The target is phosphoglycolate phosphatase.

Target sequence: MNTSTKNLLSPKVVLFDWDGTLVNTDKIYKGVLAEALKEMGISNWNKEAAEKYRFHSRREALPLIFGNKWREVNDKYVDKIQKIGMHAVNPFPNALNLIEYLAEENVIMSIVSNKDSYHLREEVNYLGWSKYFHKIVGATDAPKDKPWPDPVHLALREQDIQDYNEVWFLGDSLVDMQCARSTGCMPILFGTETGAHTQMQYLRIEYLHIHDHEELVTQYKQLK

Starting binder sequence: MTELEKEMIKFYFDMLDDLFFDLKIQAYARKKPITPEEFQESVQFVYDFWLRRFKRRKREAAAQ

Co-folded model of the target and the binder:
């Protein structure tokens, strides 16, 4: 039995973030921006904005961090990421198990990510996971990116959702939780860190927190 | 003012900034004014995530 005060409903749709949620890409991409900046000779930027907007799309974050140089930084970063290649795409151990289970249950699944939509689709296709997802929504596909509700509305456009509590939104960041709240989706936080929130016994938890994708399979089975 | 006091003040302003951003997102999504109950929910939501981030940074700093 989960400890959330919000009643968990069986989902008609599950929305997934990509990086940090289904695939573990942080380790590989760590430091790539720093290398790009060093190669460009850029030593001064808005470091507070960089931390604050870490999970926002590049089109939202980079202008606030780098001002008028943001496109040059973006181009250099993209070039370096492309050279790393697809072998860096590494799913979390039980991510596929969750996806396969929900597919067997005929749950509609879609991706909503702040990753560039072209690169997102390449990574999904590389893993052979395109067949599981009804929509693959990346940055710039919608008028606004997460945490704004627009990409969720795009992902759900073909579904007749009457109660958004029947839409689960699984993600790993504040941006994902804000996006879920703005749309009324059930927020599910994935995190491998145990932090202070595992010690919060306090009642008004507005989201479900999981540390392993198998926990969500267990939660789903309990709702049937 | 001590360094600790300066850090505490910055912490509160950063949290308020995040709260205002969350309220803007919620108002945009609802296309309606935020109710007092929804405001309280946003305060709690932002505080919970901010507290996690603060504790994570302390743990990482202690590990260095």
């Amino acid at each position: 039995m989960n400890t959330s005060t919000k009643n968990l409903l069986s989902p008609k749709v599950v929305l997934f973030d990509w990086d940090g949620t289904l695939v573990n890409t942080d380790k590989i991409y760590k430091g790539v921006l720093a290398e790009a900046l060093k190669e460009m000779g850029i030593s001064n930027w808005n470091k507070e904005a960089a931390e604050k907007y870490r999970f926002h799309s590049r089109r939202e974050a980079l202008p606030l961090i780098f001002g008028n140089k943001w496109r040059e930084v973006n181009d250099k970063y993209v070039d370096k990421i492309q050279k790393i290649g697809m072998h860096a795409v590494n799913p979390f151990p039980n991510a596929l198990n969750l996806i396969e289970y929900l597919a067997e249950e005929n749950v509609i699944m879609s991706i909503v990510s702040n990753k560039d939509s072209y690169h997102l689709r390449e990574e999904v296709n590389y893993l052979g996971w395109s067949k599981y997802f009804h929509k693959i929504v990346g940055a710039t596909d919608a008028p606004k990116d997460k945490p704004w509700p627009d990409p969720v509305h795009l992902a759900l456009r073909e579904q007749d959702i009457q109660d958004y509590n029947e839409v689960w939104f699984l993600g790993d960041s504040l941006v994902d939780m804000q996006c879920a709240r703005s749309t009324g989706c059930m927020p599910i936080l994935f995190g491998t860190e145990t932090g202070a929130h595992t010690q919060m016994q306090y009642l008004r938890i507005e989201y479900l927190h999981i540390h392993d994708h198998e926990e969500l399979v267990t939660q789903y089975k309990q709702l049937k | 003012m001590t360094e600790l006091e300066k850090e505490m003040i910055k912490f509160y302003f950063d949290m308020l900034d995040d709260l205002f951003f969350d309220l803007k997102i919620q108002a945009y999504a609802r296309k309606k004014p935020i109710t007092p109950e929804e405001f309280q929910e946003s305060v709690q939501f932002v505080y919970d995530f901010w507290l996690r981030r603060f504790k994570r940074r302390k743990r990482e700093a202690a590990a260095q």

Every structure here is computed, and every statement about binding rests on a prediction rather than a measurement.

## Variant 1: R59A

R59A removes a long, positive side chain from the binder's second helix. The starting design has no reliable placement on the target, so Arg59 has no assignable contacts. The calculation is indifferent to the swap. The placement stays uncertain, and the starting design remains the running best.

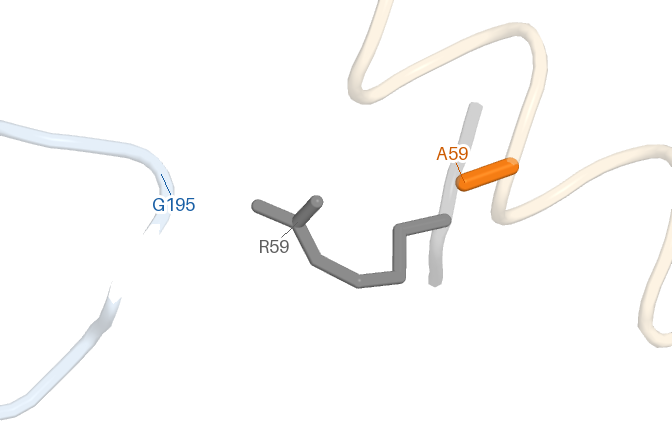
R59A near target Gly195, with the old side chain in gray, the new one in orange and target residues in blue. Each close-up shows one of several predicted models, with close polar atoms joined by dashes; a bond that most other predictions lack is treated as absent in the text.

## Variant 2: K10R

K10R exchanges one positive residue for another in the binder's first helix, where Lys10 has no established partner. The prediction is essentially unchanged. Arginine offers more hydrogen-bond donors, but the binder still finds no definite position, and Lys10 stays.

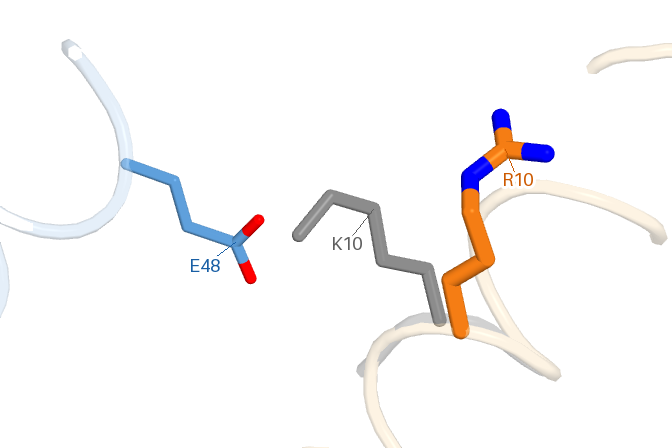
K10R near target Glu48.

## Variant 3: R57N

R57N replaces binder Arg57, a second-helix residue with no known contacts, with a short, neutral amide. There is neither a predicted gain nor a loss. The docking remains unresolved, and the swap is dropped.

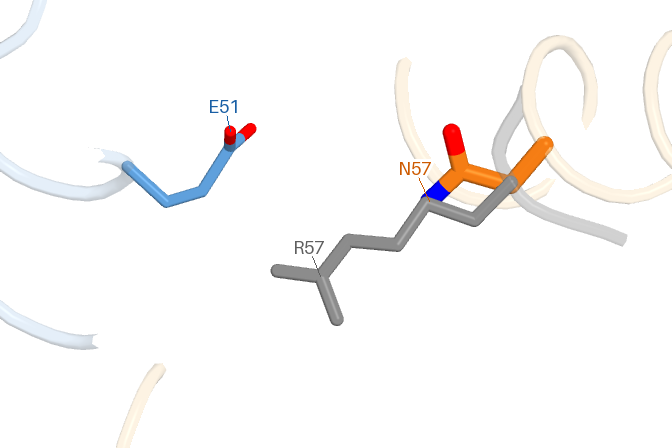
R57N near target Glu51.

## Variant 4: A29W

A29W puts the largest aromatic side chain in place of Ala29 in the binder's first helix, whose contacts are likewise undefined. The calculation disfavors it. Tryptophan may be too bulky here, although neither model is certain enough to show a clash.

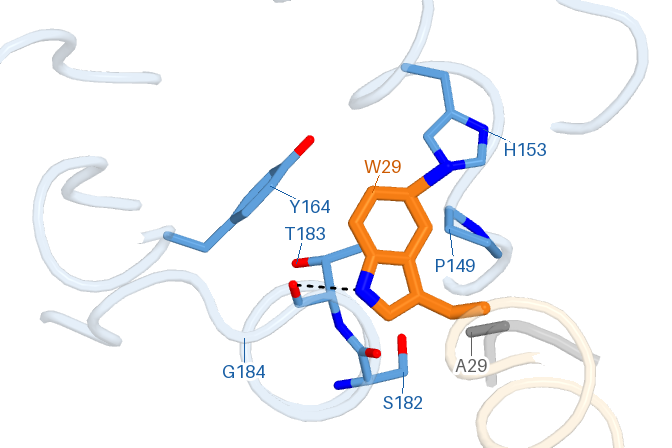
A29W with target Pro149, His153, Tyr164, Ser182, Thr183 and Gly184.

## Variant 5: A29M

A29M tries a slimmer, flexible hydrophobic residue at the same site. This too is a predicted loss, again without a dependable binding mode. With both larger residues disfavored, the position may have little spare room, and alanine is retained.

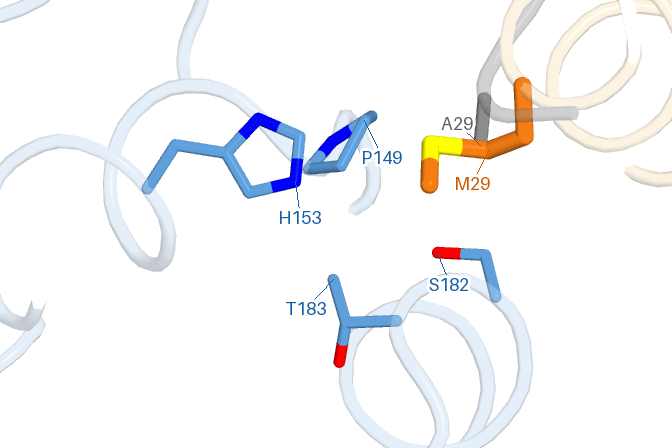
A29M with target Pro149, His153, Ser182 and Thr183.

## Variant 6: K55R

K55R keeps the positive charge at binder Lys55, a second-helix residue with no identifiable partner. The calculation rates the two designs about equally. Arginine does nothing to settle the binder, so the starting design is still the running best.

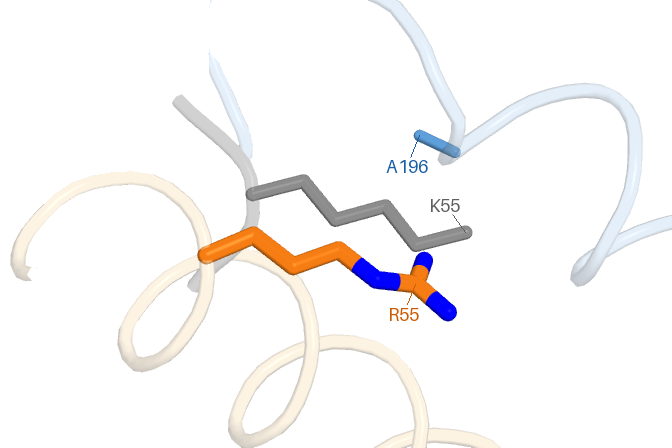
K55R near target Ala196.

## Variant 7: D18T

D18T replaces Asp18 in the binder's first helix, so far without defined contacts, with a neutral residue bearing a hydroxyl and a methyl group. The result is a large predicted gain, and this variant becomes the running best. The binder now adopts a well-defined position, with Thr18 resting against target Tyr202. Aspartate is costly to shield from water, so threonine probably suits the face of this aromatic ring much better.

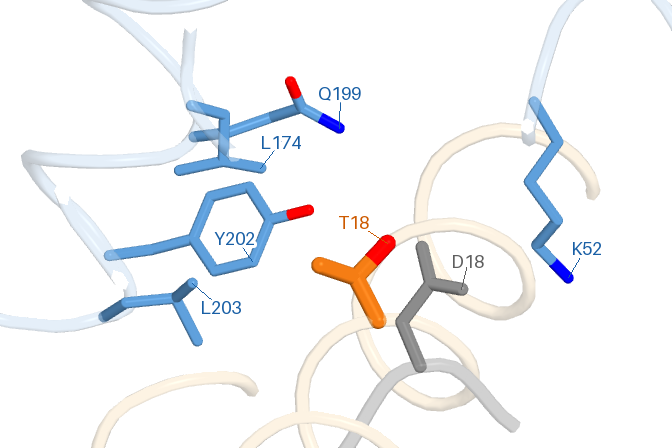
D18T with target Lys52, Leu174, Gln199, Tyr202 and Leu203.

## Variant 8: K24R

K24R is made on the D18T design, in which first-helix Lys24 only grazes target Trp148. The calculation strongly disfavors the swap. Arg24 makes similarly marginal contact with the tryptophan, but the binder as a whole moves. The broader guanidinium group may be hard to accommodate, though the local contacts do not explain so large a loss.

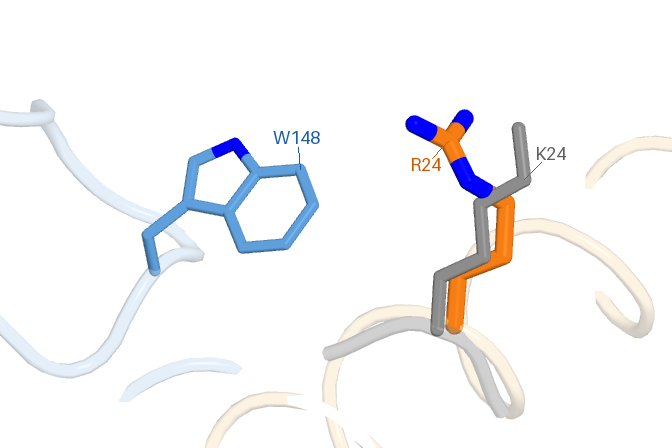
K24R beside target Trp148.

## Variant 9: K24E

K24E reverses the charge of the same lysine at the edge of target Trp148. The predicted outcome is neutral. Glu24 lies more fully against the ring, without evident benefit, which suggests that this position does not need a positive charge. The running best keeps Lys24.

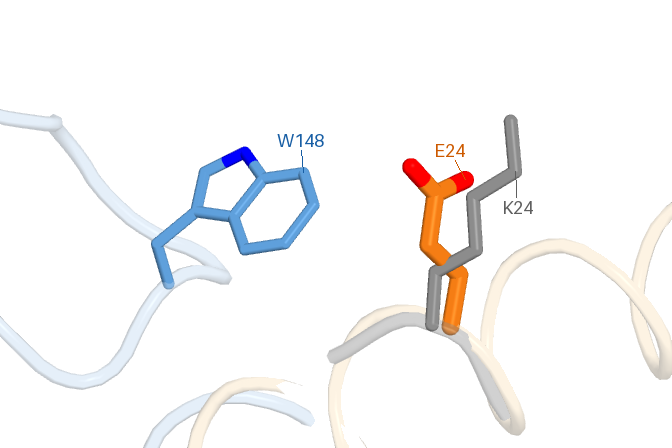
K24E beside target Trp148.

## Variant 10: D17E

D17E adds one methylene to Asp17 in the binder's first helix, which lies against target Lys52 and forms a salt bridge with it. A large predicted loss follows. Glu17 keeps the bridge, but the binder shifts: its Met15 and Thr18 leave target Tyr202, and its Asp22 leaves Leu203. Binder Phe45 picks up target Leu174, Met177 and Gln178. The longer acid may hold the helix at a spacing that suits the other contacts poorly.

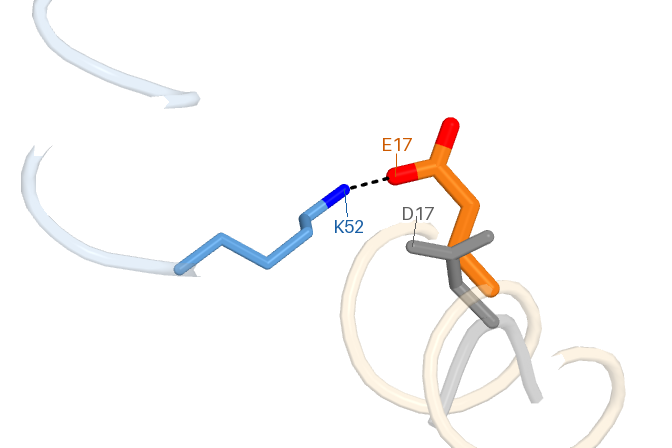
D17E beside target Lys52.

## Variant 11: K10I

K10I places a hydrophobic, beta-branched residue at binder Lys10, which has no persistent contact with the target. The variant is heavily disfavored by the calculation. Ile10 finds no partner either, yet the binder moves, losing and gaining the same contacts with target Tyr202, Leu203 and the Leu174 region as with D17E. The cause is presumably indirect, perhaps altered charge or helix stability. Since K10R made no difference before the binder had a defined position, the two results are hard to compare.

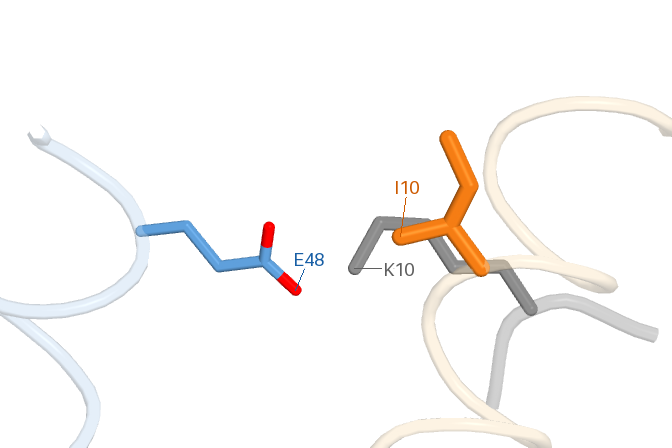
K10I near target Glu48.

## Variant 12: Q26T

Q26T shortens Gln26 in the binder's first helix, which lies along target Arg181 and Ser182. The calculation returns a predicted loss. Thr26 no longer reaches Arg181 and only brushes Ser182. Binder Ile25 gains a contact with target Gln178, but the salt bridge from binder Asp17 to target Lys52 disappears. Glutamine's length probably helps seat the helix, and it is kept.

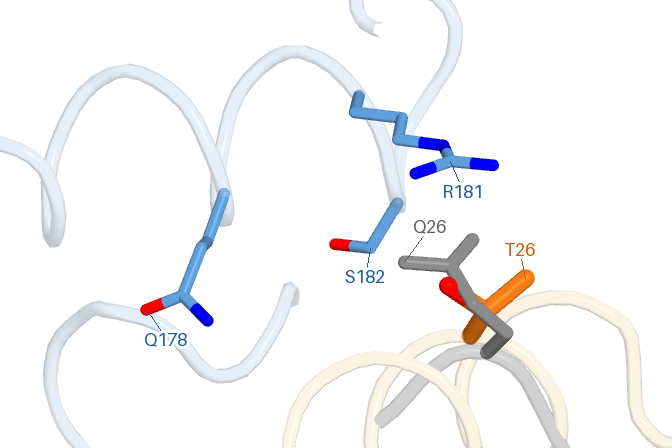
Q26T with target Gln178, Arg181 and Ser182.

## Variant 13: M15F

M15F substitutes an aromatic ring for first-helix Met15, which sits against target Tyr202. The predicted loss is large. Phe15 makes no lasting target contact, and as the binder slides, its Thr18 and Phe45 also lose Tyr202 and its Asp22 loses Leu203. New contacts, from binder Gln44 to Leu203 and from Phe45 to Leu174 and Met177, do not compensate. Flexible methionine likely fits around the tyrosine in a way that a rigid ring cannot.

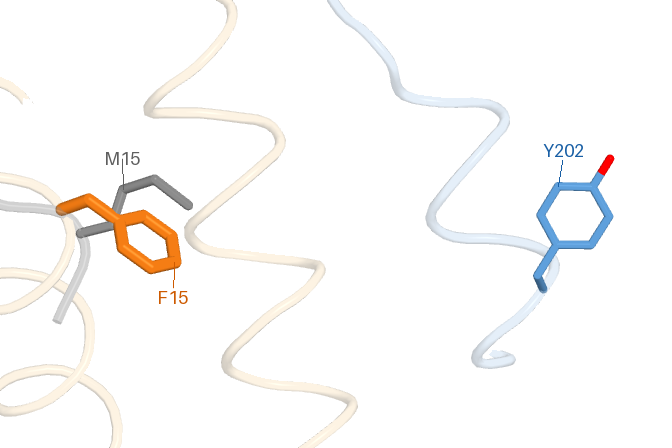
M15F near target Tyr202.

## Variant 14: I25V

I25V trims one carbon from Ile25 in the binder's first helix, which nestles against Pro147 and Trp148 in a target loop. Small as the swap is, the calculation disfavors it sharply. Val25 touches both residues, but the binder changes position. Isoleucine may fill this hydrophobic spot more completely, although the contacts alone do not account for the size of the loss.

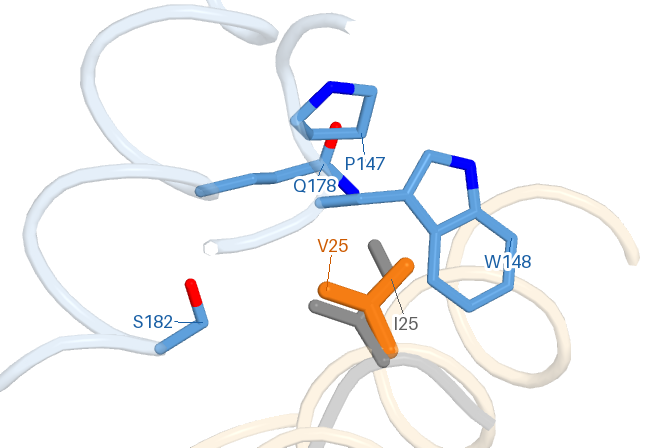
I25V with target Pro147, Trp148, Gln178 and Ser182.

## Variant 15: R52E

R52E reverses the charge of Arg52 in the binder's second helix, a residue with no regular target contact. The calculation favors this variant, and D18T/R52E becomes the running best. Glu52 also stays clear of the target, so no direct interaction explains the gain. One possibility is that it stabilizes the helix by pairing with the binder's nearby Lys55 and Arg56, in a stretch crowded with positive charge.

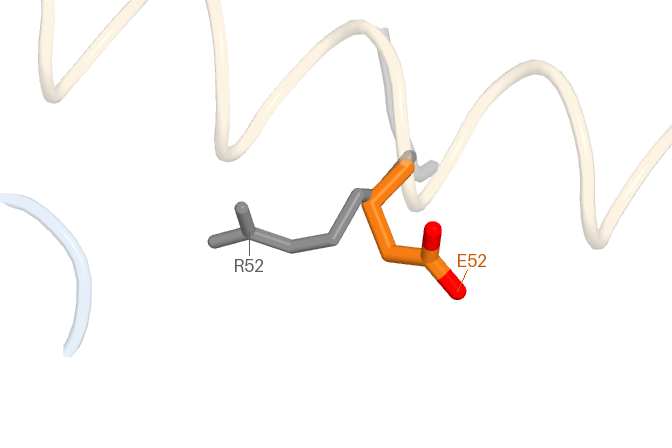
R52E, with no target residue close enough to be drawn.

## Variant 16: E41D

E41D, made on D18T/R52E, shortens second-helix Glu41, the salt-bridge partner of target Arg204. It gives a predicted loss. Asp41 retains the bridge, while binder Phe11 gains contact with target Thr198 and binder Thr18 forms a hydrogen bond to Tyr202. These additions do not translate into a better prediction. Aspartate's shorter reach or weaker helix preference may be responsible, and Glu41 stays.

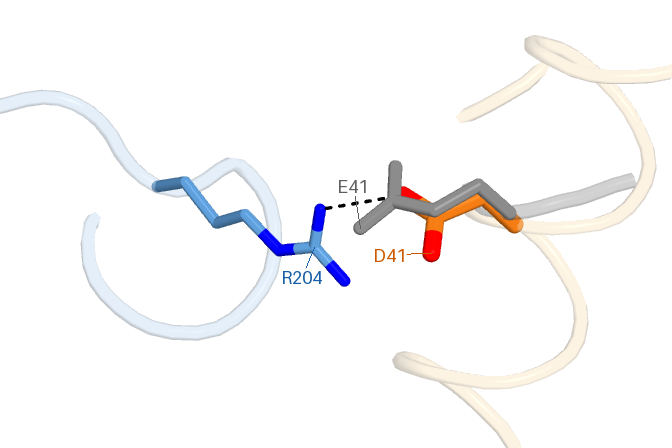
E41D beside target Arg204.

## Variant 17: F45N

F45N puts a small polar amide in place of second-helix Phe45, whose ring leans on target Tyr202 and Arg204. The calculation shows no clear preference. Asn45 stays against Arg204 and forms hydrogen bonds to it and to the backbone of Tyr202. These polar interactions appear to offset the lost aromatic packing. The running best retains phenylalanine.

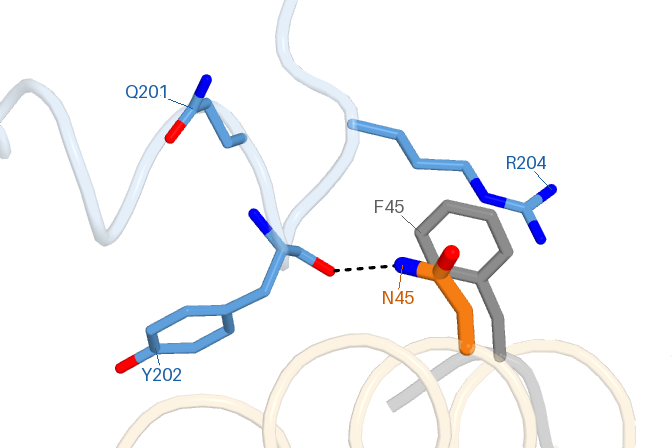
F45N with target Gln201, Tyr202 and Arg204.

## Variant 18: L19V

L19V reduces the size of Leu19 in the binder's first helix, which contacts target Leu203. The prediction holds about level. Val19 touches both Tyr202 and Leu203, suggesting that either aliphatic residue can cover this patch. The swap is not carried forward.

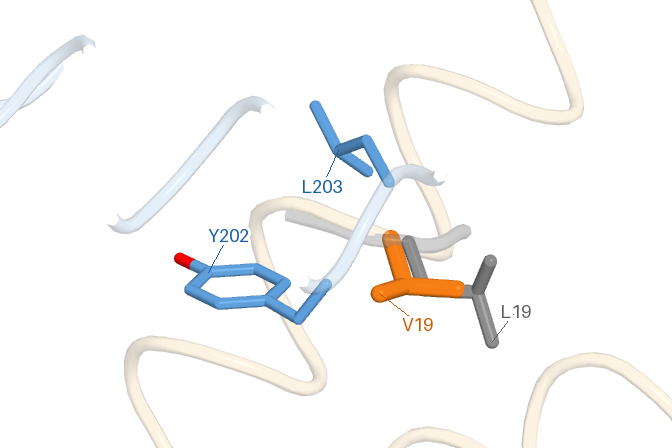
L19V with target Tyr202 and Leu203.

## The final design

The best design overall is D18T/R52E, which has a confidently modelled interface and a large predicted gain over the start.

Final binder sequence: MTELEKEMIKFYFDMLDTLFFDLKIQAYARKKPITPEEFQESVQFVYDFWLERFKRRKREAAAQ

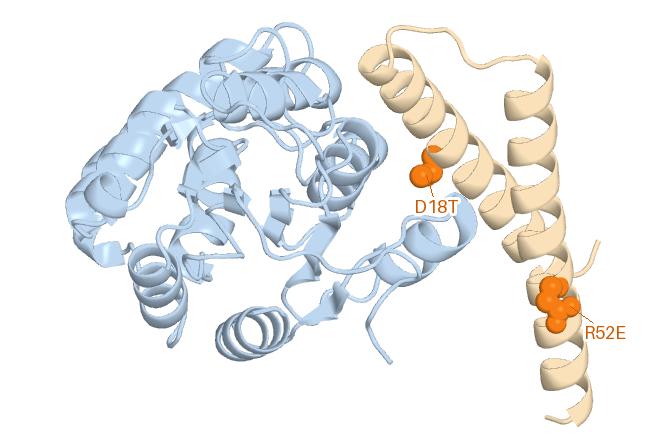
The final complex, with the target in pale blue, the binder in pale orange and the D18T/R52E side chains as orange spheres.

## What the predictions favor

The predictions favor a largely uncharged surface around target Tyr202 and Leu203, supplied by binder Met15, Thr18, Leu19, Phe45 and Phe49. Threonine is strongly preferred to aspartate at position 18, and methionine to phenylalanine at 15. Position 19 accepts leucine or valine, and position 45 an aromatic ring or a hydrogen-bonding asparagine.

A second patch, target Pro147 to Asp150, is covered by binder Phe21, Ile25, Tyr28 and Ala29, with Tyr28 hydrogen-bonding to Asp150. Isoleucine is favored over valine at 25. Ala29 fits against target Pro149 and Ser182, which may explain why larger residues were disfavored there in the starting design. Nearby, Gln26 is preferred for its reach to target Arg181.

Three binder acids meet positive target residues: Asp17 pairs with Lys52, Asp22 with Arg181, and Glu41 with Arg204. Length appears to matter as well as charge, with aspartate favored at 17 and glutamate at 41. Phe21, Asp22, Tyr28 and Phe49 were not varied, so their roles rest on modelled contacts alone.

Away from the main contacts, the calculation favors glutamate at binder position 52 and argues against isoleucine at 10 and arginine at 24. Above all, it disfavors swaps that move the binder off this arrangement, even when they look conservative or create new contacts elsewhere.